# Fitting a nanobody to a MarR family regulator

How can a binder cover a hydrophobic patch when the ground around it is charged? That is the problem posed by this site on a DNA-binding MarR family transcriptional regulator from Actinomycetes. Leucines and an isoleucine lie among arginines and glutamates, whose charged tips need water or a polar partner. Our binder is a nanobody, and all structures and binding outcomes here are computational estimates that have not been measured.

The target sequence: MTSDHAVPLSKTDFEELARFRFGIRRYLRFSEETVRKRGLTSQQYQLMLALKGYPGKDWATIQELAGRLQLRHHSVVELVNRATDRALVRREPDPADARVARVVLTASGDEILEELSEMHRDELKLIASEFRLPALGT

The starting nanobody: QVQLQESGGGLVQAGGSLRLSCAASGTKYAPLYMGWYRQAPGKEREFVATISIFGKTIYADSVKGRFTISRDNAKNTVYLQMNSLKPEDTAVYYCAVPKSRRGKPRYWGQGTQVTVSS

Folding the sequences together gives this model.
């Protein structure tokens, strides 16, 4: 990896980096508190979002979820089991290969994710300026 | 199994108020939805209100502005504050655990009678 640092970062560049990092931390804290105070876990929210937002489809396998969530396979199995016990998700056989299980949102999981997503969107609108990508000299 | 116990019903004059409560027991987690239905004599059971675990509410048109649903997730309890009561609100009120926001309830309470006299 080469560093393209012929031009040193300015005070303004550091201010933009710090602002961006503060915005990320503020958003993640909001998300964790919002979800936990209502009796769900942050991982359950992240699972539902990964399913709904999975590129090109609305389902995923355990292996695909492990990659997306950056968790070990067995941790995703346990997470899916706990989310299933809560009626947020379920497994269904893949129509093309019955040995493959698709994880999908249930009707209630989809509705709950919508409610959480609205709360997160409202917070993002409130703090949107903190998420501008640092220009870093451009 | 989930058990639902309603309380707070009774006789009240038109224009009056009542507060119903319903405690859920036998569940590992706070229900994602809790709600109220009612059944007047000779009529089918009808939807009144639901509330999600995050507090989003839906009301039947006939009760909007007069009834308020709320819940305490730590106590697994749902409430129905009924204001400006009318004789047509007379019914057995049932606590319920719906499968989804407008879905068919999975569990029902025994019901509590609300009678509104003119």
């Amino acid at each position: 990896m080469t560093s393209d640092h012929a031009v040193p970062l300015s005070k303004t560049d550091f201010e933009e980096l710090a602002r961006f990092r503060f915005g990320i931390r503020r958003y993640l804290r909001f998300s964790e508190e919002t979800v936990r105070k209502r009796g769900l876990t942050s991982q359950q929210y992240q699972l539902m979002l990964a399913l709904k937002g999975y590129p090109g489809k609305d389902w995923a396998t355990i292996q695909e979820l492990a990659g997306r969530l950056q968790l070990r396979h067995h941790s995703v199995v346990e997470l899916v089991n706990r989310a299933t016990d809560r009626a947020l998700v379920r497994r269904e056989p893949d129509p093309a290969d019955a040995r493959v299980a698709r994880v999908v949102l249930t009707a209630s999981g989809d509705e709950i994710l919508e409610e959480l997503s609205e709360m997160h969107r409202d917070e993002l609108k409130l703090i949107a300026s903190e998420f501008r990508l640092p220009a870093l000299g451009t | 199994q989930v058990q639902l116990q309603e309380s707070g019903g009774g006789l009240v004059q038109a224009g009056g108020s009542l507060r119903l409560s319903c405690a859920a027991s036998g569940t590992k987690y706070a229900p994602l939805y809790m709600g109220w239905y009612r059944q007047a004599p000779g009529k089918e059971r009808e939807f009144v209100a639901t509330i999600s675990i995050f507090g989003k509410t839906i009301y039947a048109d006939s009760v909007k502005g007069r009834f308020t649903i709320s819940r305490d997730n730590a106590k697994n309890t749902v409430y129905l504050q009924m204001n400006s009561l009318k004789p047509e609100d007379t019914a057995v009120y049932y606590c319920a655990v719906p499968k989804s926001r407008r879905g068919k309830p999975r569990y029902w309470g025994q019901g509590t009678q609300v009678t509104v006299s003119s």

Residues are numbered sequentially along each chain, without an antibody numbering scheme. The site includes the target's helical residues R38, R86, S108, E111, I112, E115 and L116, along with loop residues such as L88. The nanobody meets it with its three binding loops, CDR1, CDR2 and CDR3. Each variant is built on and compared with the reference, the best design so far.

## 1. Y33F and F54I

What happens when Y33F removes a hydroxyl in CDR1 and F54I replaces a ring in CDR2? The pair is predicted to stabilize the complex, and this variant becomes the reference.

The binder's Y33 lies against target S108 and E111 and hydrogen-bonds to E111. F33 gives up that bond but also reaches I112. Binder I54 loses the old ring's contacts with target L40 and M119, keeps R38, I112 and L116, and adds E115. In CDR3, K99 gains a backbone hydrogen bond to target S108, while R101 loses a bond to the E111 backbone. A closer fit around I112 may explain the gain, but this variant cannot divide the credit.

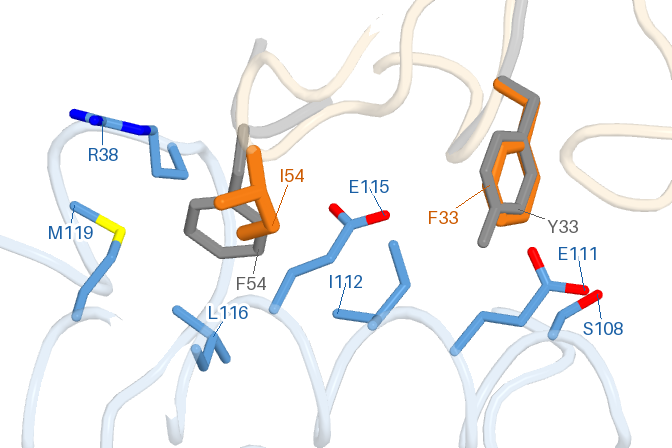
Y33F and F54I near target S108, E111, I112 and L116, with old side chains in gray, new ones in orange and target residues in blue. These views use one predicted model apiece and draw its polar contacts as dashes; the description keeps to bonds found in a majority of the models.

## 2. I54V

How does the complex respond to I54V, one carbon shorter? Computed binding stays about level, so the reference keeps I54.

Valine retains the backbone hydrogen bond to target R38 and still touches I112, E115 and L116. Only the close packing against R38 goes, which suggests that it contributes little.

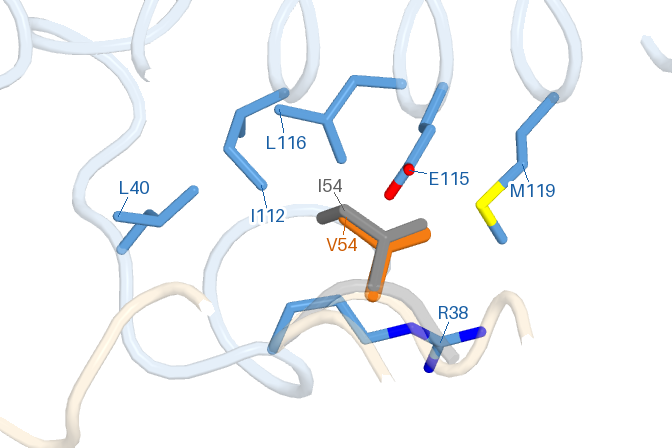
I54V with target R38, I112, E115 and L116.

## 3. Y29F and K99Q

What follows from Y29F in CDR1 together with K99Q in CDR3? Little change in binding is expected, and neither edit is kept.

Either ring at binder position 29 rests against target R86, and Q99 makes the same backbone hydrogen bond to S108 as K99. These contacts seem to need neither the hydroxyl nor the charge.

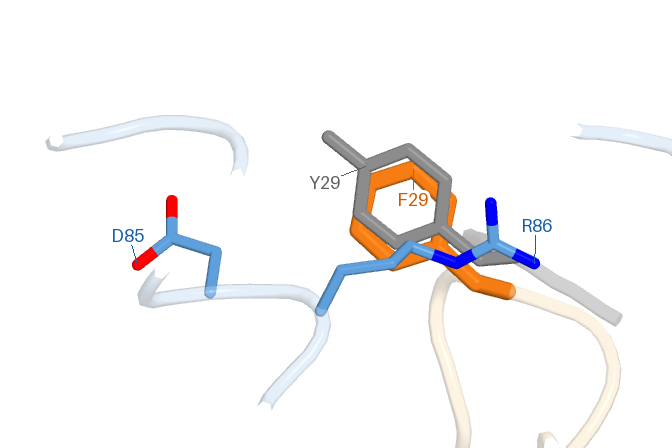
Y29F beside target D85 and R86.

## 4. I53W and K56E

How does CDR2 take the added bulk of I53W and the charge reversal of K56E? This variant is expected to be a far weaker binder and is dropped.

In the reference, binder I53 only grazes target R38, R86 and I112, while K56 lies along E115 and forms a salt bridge with E118. The variant cannot be placed reliably, so its contacts are unknown. Crowding by tryptophan and repulsion between glutamates are both plausible.

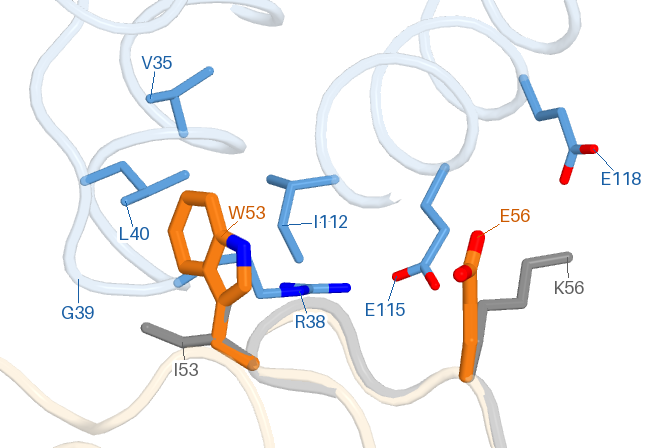
I53W and K56E laid onto the earlier pose, with target R38, I112, E115 and E118.

## 5. I54R

What does a long, positive side chain do in CDR2, with I54R? Computed binding goes down sharply, and I54 stays.

The pose shifts. Binder R54 forms salt bridges with target E118 and D122 and a backbone hydrogen bond to E115, but it nears the like-charged R121 and leaves I112 and L116. CDR1 loses R86 and L88, meeting K37, R38 and E115 instead. The new salt bridges apparently cannot repay the loss of the original fit.

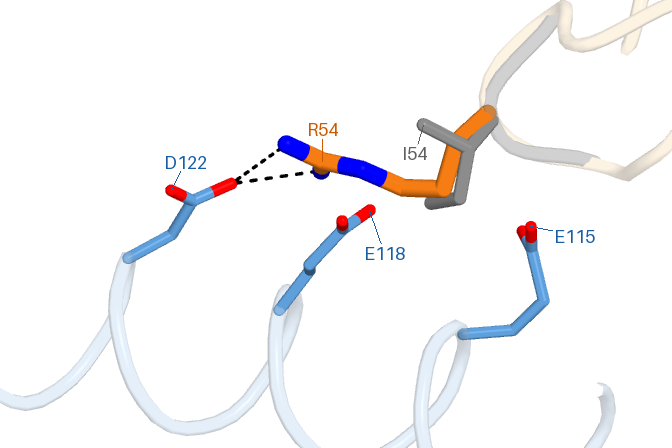
I54R with target E115, E118 and D122, the old binder laid onto the new pose.

## 6. F33L and I53A

What if two hydrophobic side chains shrink, through F33L and I53A? Together they are predicted to destabilize the complex severely, so the reference stands.

Binder F33 normally covers target S108, E111 and I112, whereas I53 makes only light contact. No dependable pose emerges for the variant. Removing bulk may leave gaps or loosen the loops, but either edit could be responsible.

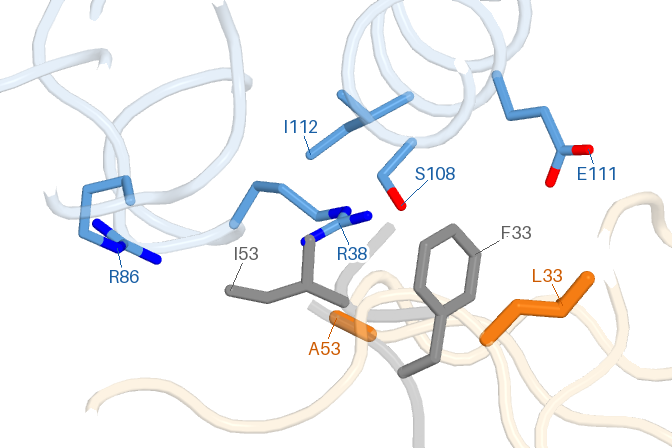
F33L and I53A with target R38, R86, S108, E111 and I112.

## 7. F33L and S52G

How does F33L fare alongside S52G in CDR2? This combination is expected to hurt badly and is set aside.

Again the binder's placement is uncertain. Glycine lacks the hydroxyl that binder S52 offers to target E115, and leucine lacks the flat face of F33. Since it appears in both this variant and the previous one, F33L is a suspect, though it has not been isolated.

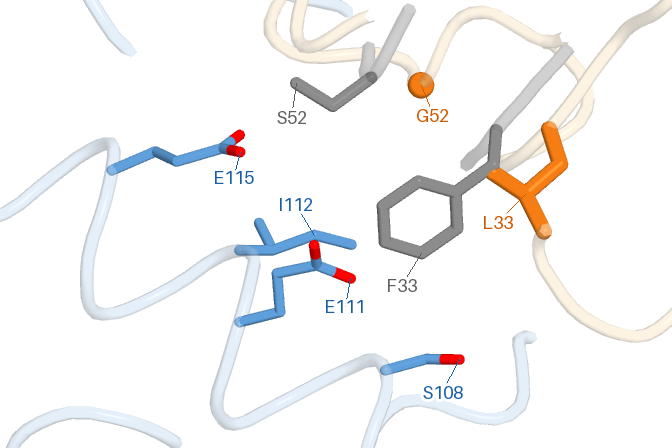
F33L and S52G with target S108, E111, I112 and E115.

## 8. K99Q

What does K99Q do by itself? Predicted binding is essentially unchanged, and the reference retains K99.

The hydrogen bond to target S108 survives. It comes from the binder's backbone, which probably explains why the side chain can change.

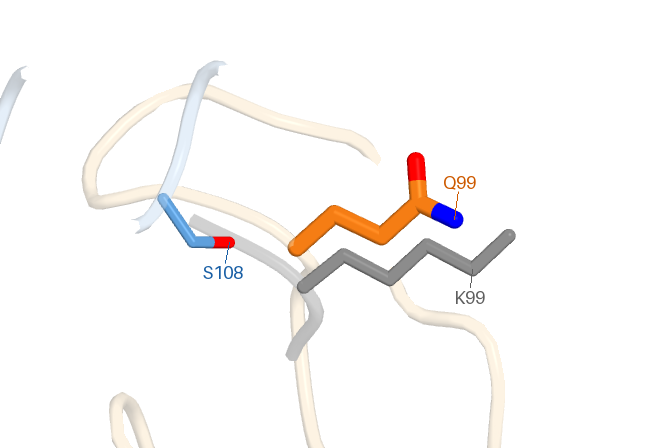
K99Q beside target S108.

## 9. F33Y

What happens when F33Y restores the original hydroxyl in CDR1? It is predicted to destabilize the complex, so F33 remains.

Binder Y33 hydrogen-bonds to target S108 and E111 but no longer sits snugly against E111 or I112, and I53 picks up G39. Nonpolar contact here seems worth more than the hydrogen bonds, perhaps because those polar groups must give up water to pair. This isolates a preference for phenylalanine when position 54 is isoleucine.

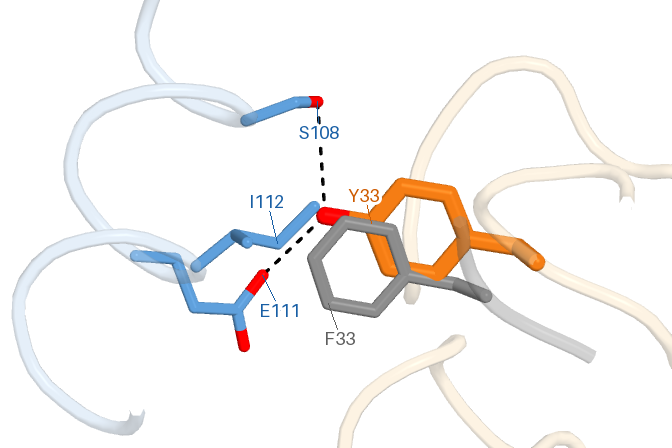
F33Y with target S108, E111 and I112.

## 10. Y29E and S52R

What comes of adding charges with Y29E in CDR1 and S52R in CDR2? A much weaker binder is expected, and both edits are discarded.

On paper, binder E29 could pair with target R86, and R52 with E115, but the model finds no trustworthy arrangement. Losing the ring against R86 may matter, as may forcing arginine into a serine's space.

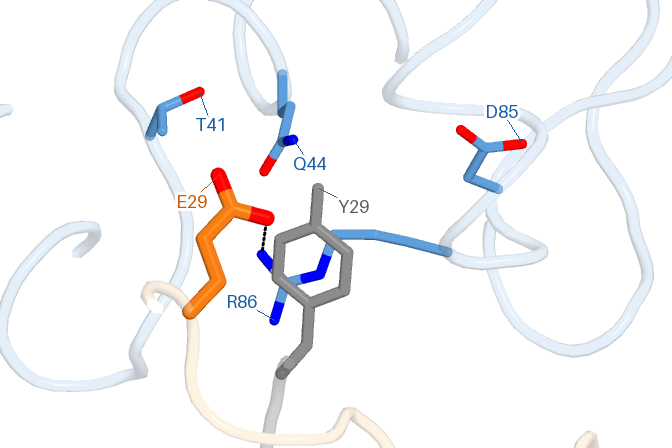
Y29E with target T41, Q44, D85 and R86.

## 11. I53W

What is the effect of I53W alone? Computed binding falls steeply, and the reference keeps I53.

The binding pose is again unresolved, so the earlier pairing did not need K56E to lose ground. Although binder I53 only brushes the target, there may be too little room near R38 and I112 for tryptophan.

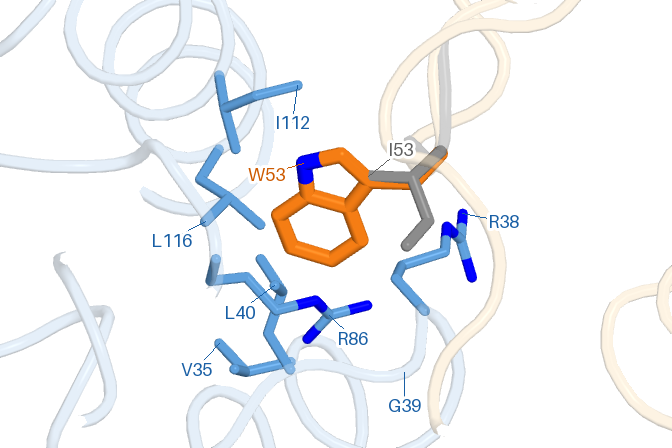
I53W laid onto the earlier pose, with target R38, G39, L40, R86 and I112.

## 12. K56G

What happens when K56G removes a CDR2 side chain altogether? It is predicted to stabilize the complex greatly, and this variant becomes the reference, carrying F33, I54 and G56.

Binder K56 lies along target E115 and pairs with E118. G56 surrenders both interactions and makes a backbone hydrogen bond to E115. Glycine may let the loop approach more closely or bend more comfortably, while an exposed salt bridge often contributes little.

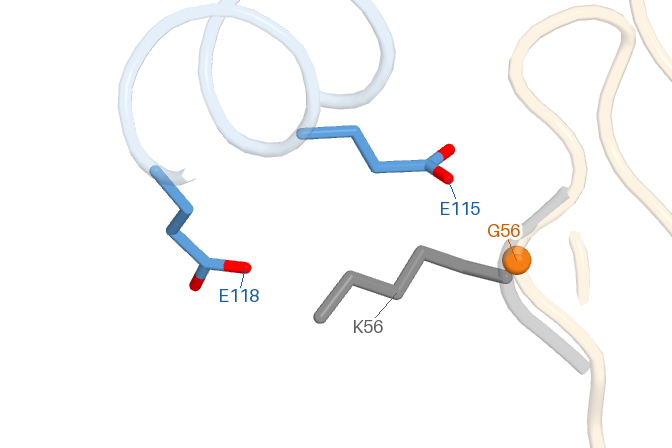
K56G with target E115 and E118.

## 13. L32R and I54D

How does the interface respond to L32R in CDR1 and I54D in CDR2? The pair is expected to hurt severely and is not carried forward.

In the reference, binder L32 touches target L88 and I112, and I54 covers I112 and L116. The variant has no reliable placement. Putting charges against this nonpolar surface is probably costly, though the edits' shares are unknown.

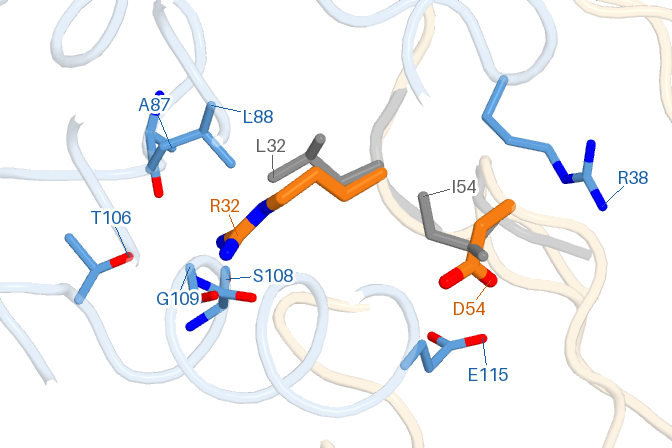
L32R and I54D laid onto the earlier pose, with target R38, L88, S108 and E115.

## 14. A30W

What does a large ring do in CDR1, with A30W? Computed binding hardly moves, so A30 stays.

Binder W30 keeps the backbone hydrogen bond to target R86 and adds contact with R38 and G39, while I53 settles against R38. There seems to be room here, but filling it brings no clear predicted benefit.

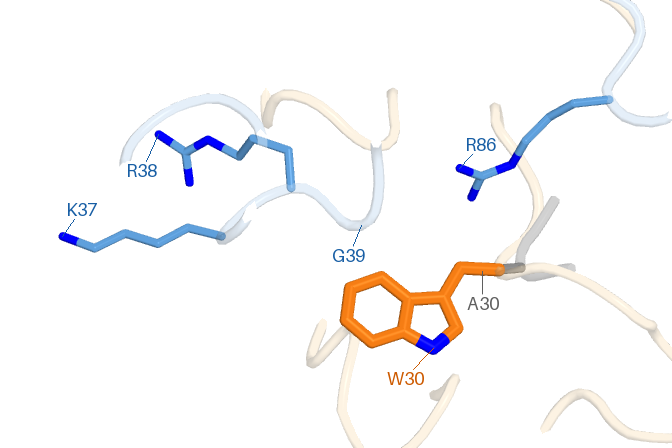
A30W with target K37, R38, G39 and R86.

## 15. T57A

What follows from trimming CDR2 with T57A? The edit is expected to be roughly neutral and is not adopted.

Neither threonine nor alanine at this binder position makes lasting contact with the target, which fits the outcome.

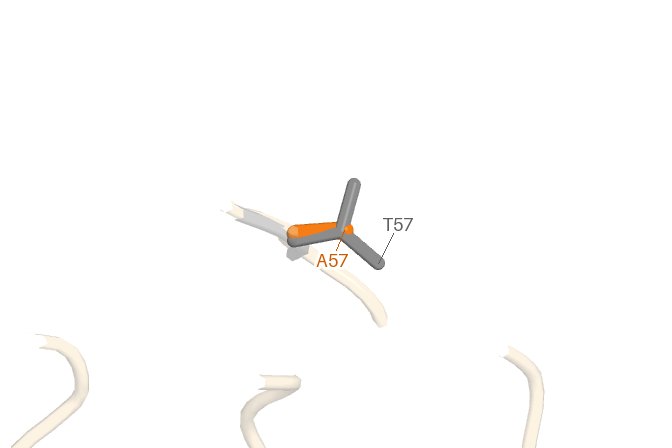
T57A, with no target residue close enough to be drawn.

## 16. I58K

What about a positive charge in CDR2, through I58K? Computed binding goes down, and I58 is retained.

Neither side chain steadily touches the target, yet binder R101 loses its backbone hydrogen bond to target E111 and its close fit against E115. The effect is presumably indirect, and the contacts do not show how it arises.

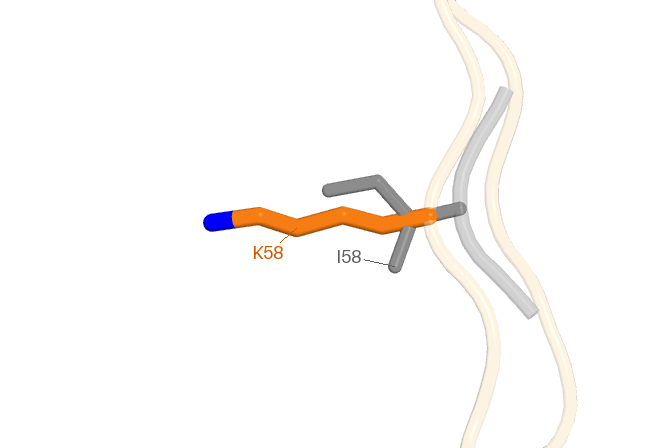
I58K, with no target residue close enough to be drawn.

## The resulting design

The best design overall is variant 12, which carries Y33F, F54I and K56G. It is expected to be a far stronger binder than the start, and its interface is modelled with confidence.

Its sequence: QVQLQESGGGLVQAGGSLRLSCAASGTKYAPLFMGWYRQAPGKEREFVATISIIGGTIYADSVKGRFTISRDNAKNTVYLQMNSLKPEDTAVYYCAVPKSRRGKPRYWGQGTQVTVSS

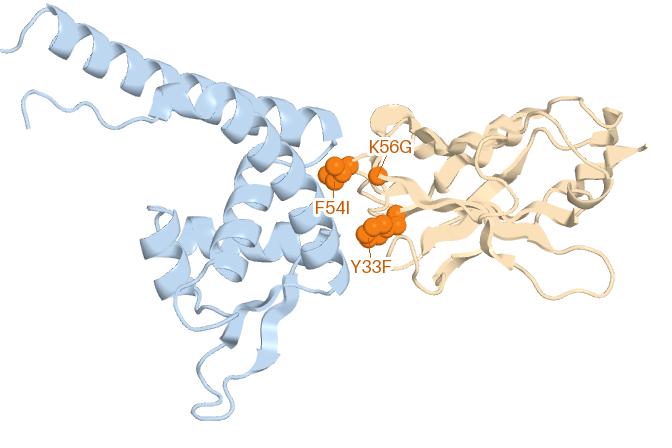
The final complex, with the target in pale blue, the binder in pale orange and side chains that differ from the start as orange spheres.

## What does this target want?

The predictions favor nonpolar cover for target L88, I112 and L116, supplied by binder L32, F33 and I54. Phenylalanine is preferred to tyrosine at position 33, and either isoleucine or valine suits position 54. An aromatic ring at position 29 rests against target R86.

Around this core, the favored design relies heavily on its backbone: binder A30 hydrogen-bonds to target R86, I54 to R38, G56 to E115, K99 to S108 and R101 to E111. Glycine in place of lysine at position 56 gives the clearest predicted gain from a single edit. Among the binder's polar side chains, S52 bonds to target E115, framework N73 reaches the R38 backbone, and R101 forms salt bridges with E111 and E115. Positions 30, 57 and 99 tolerate the replacements tried.

The predictions argue against tryptophan at binder position 53, arginine at 54 and lysine at 58. Shrinking F33, replacing S52 and charging positions 29 or 32 also call for caution, although those edits appear only in pairs. Despite this site's many charges, the models favor a close nonpolar fit and backbone hydrogen bonds over additional charged side chains.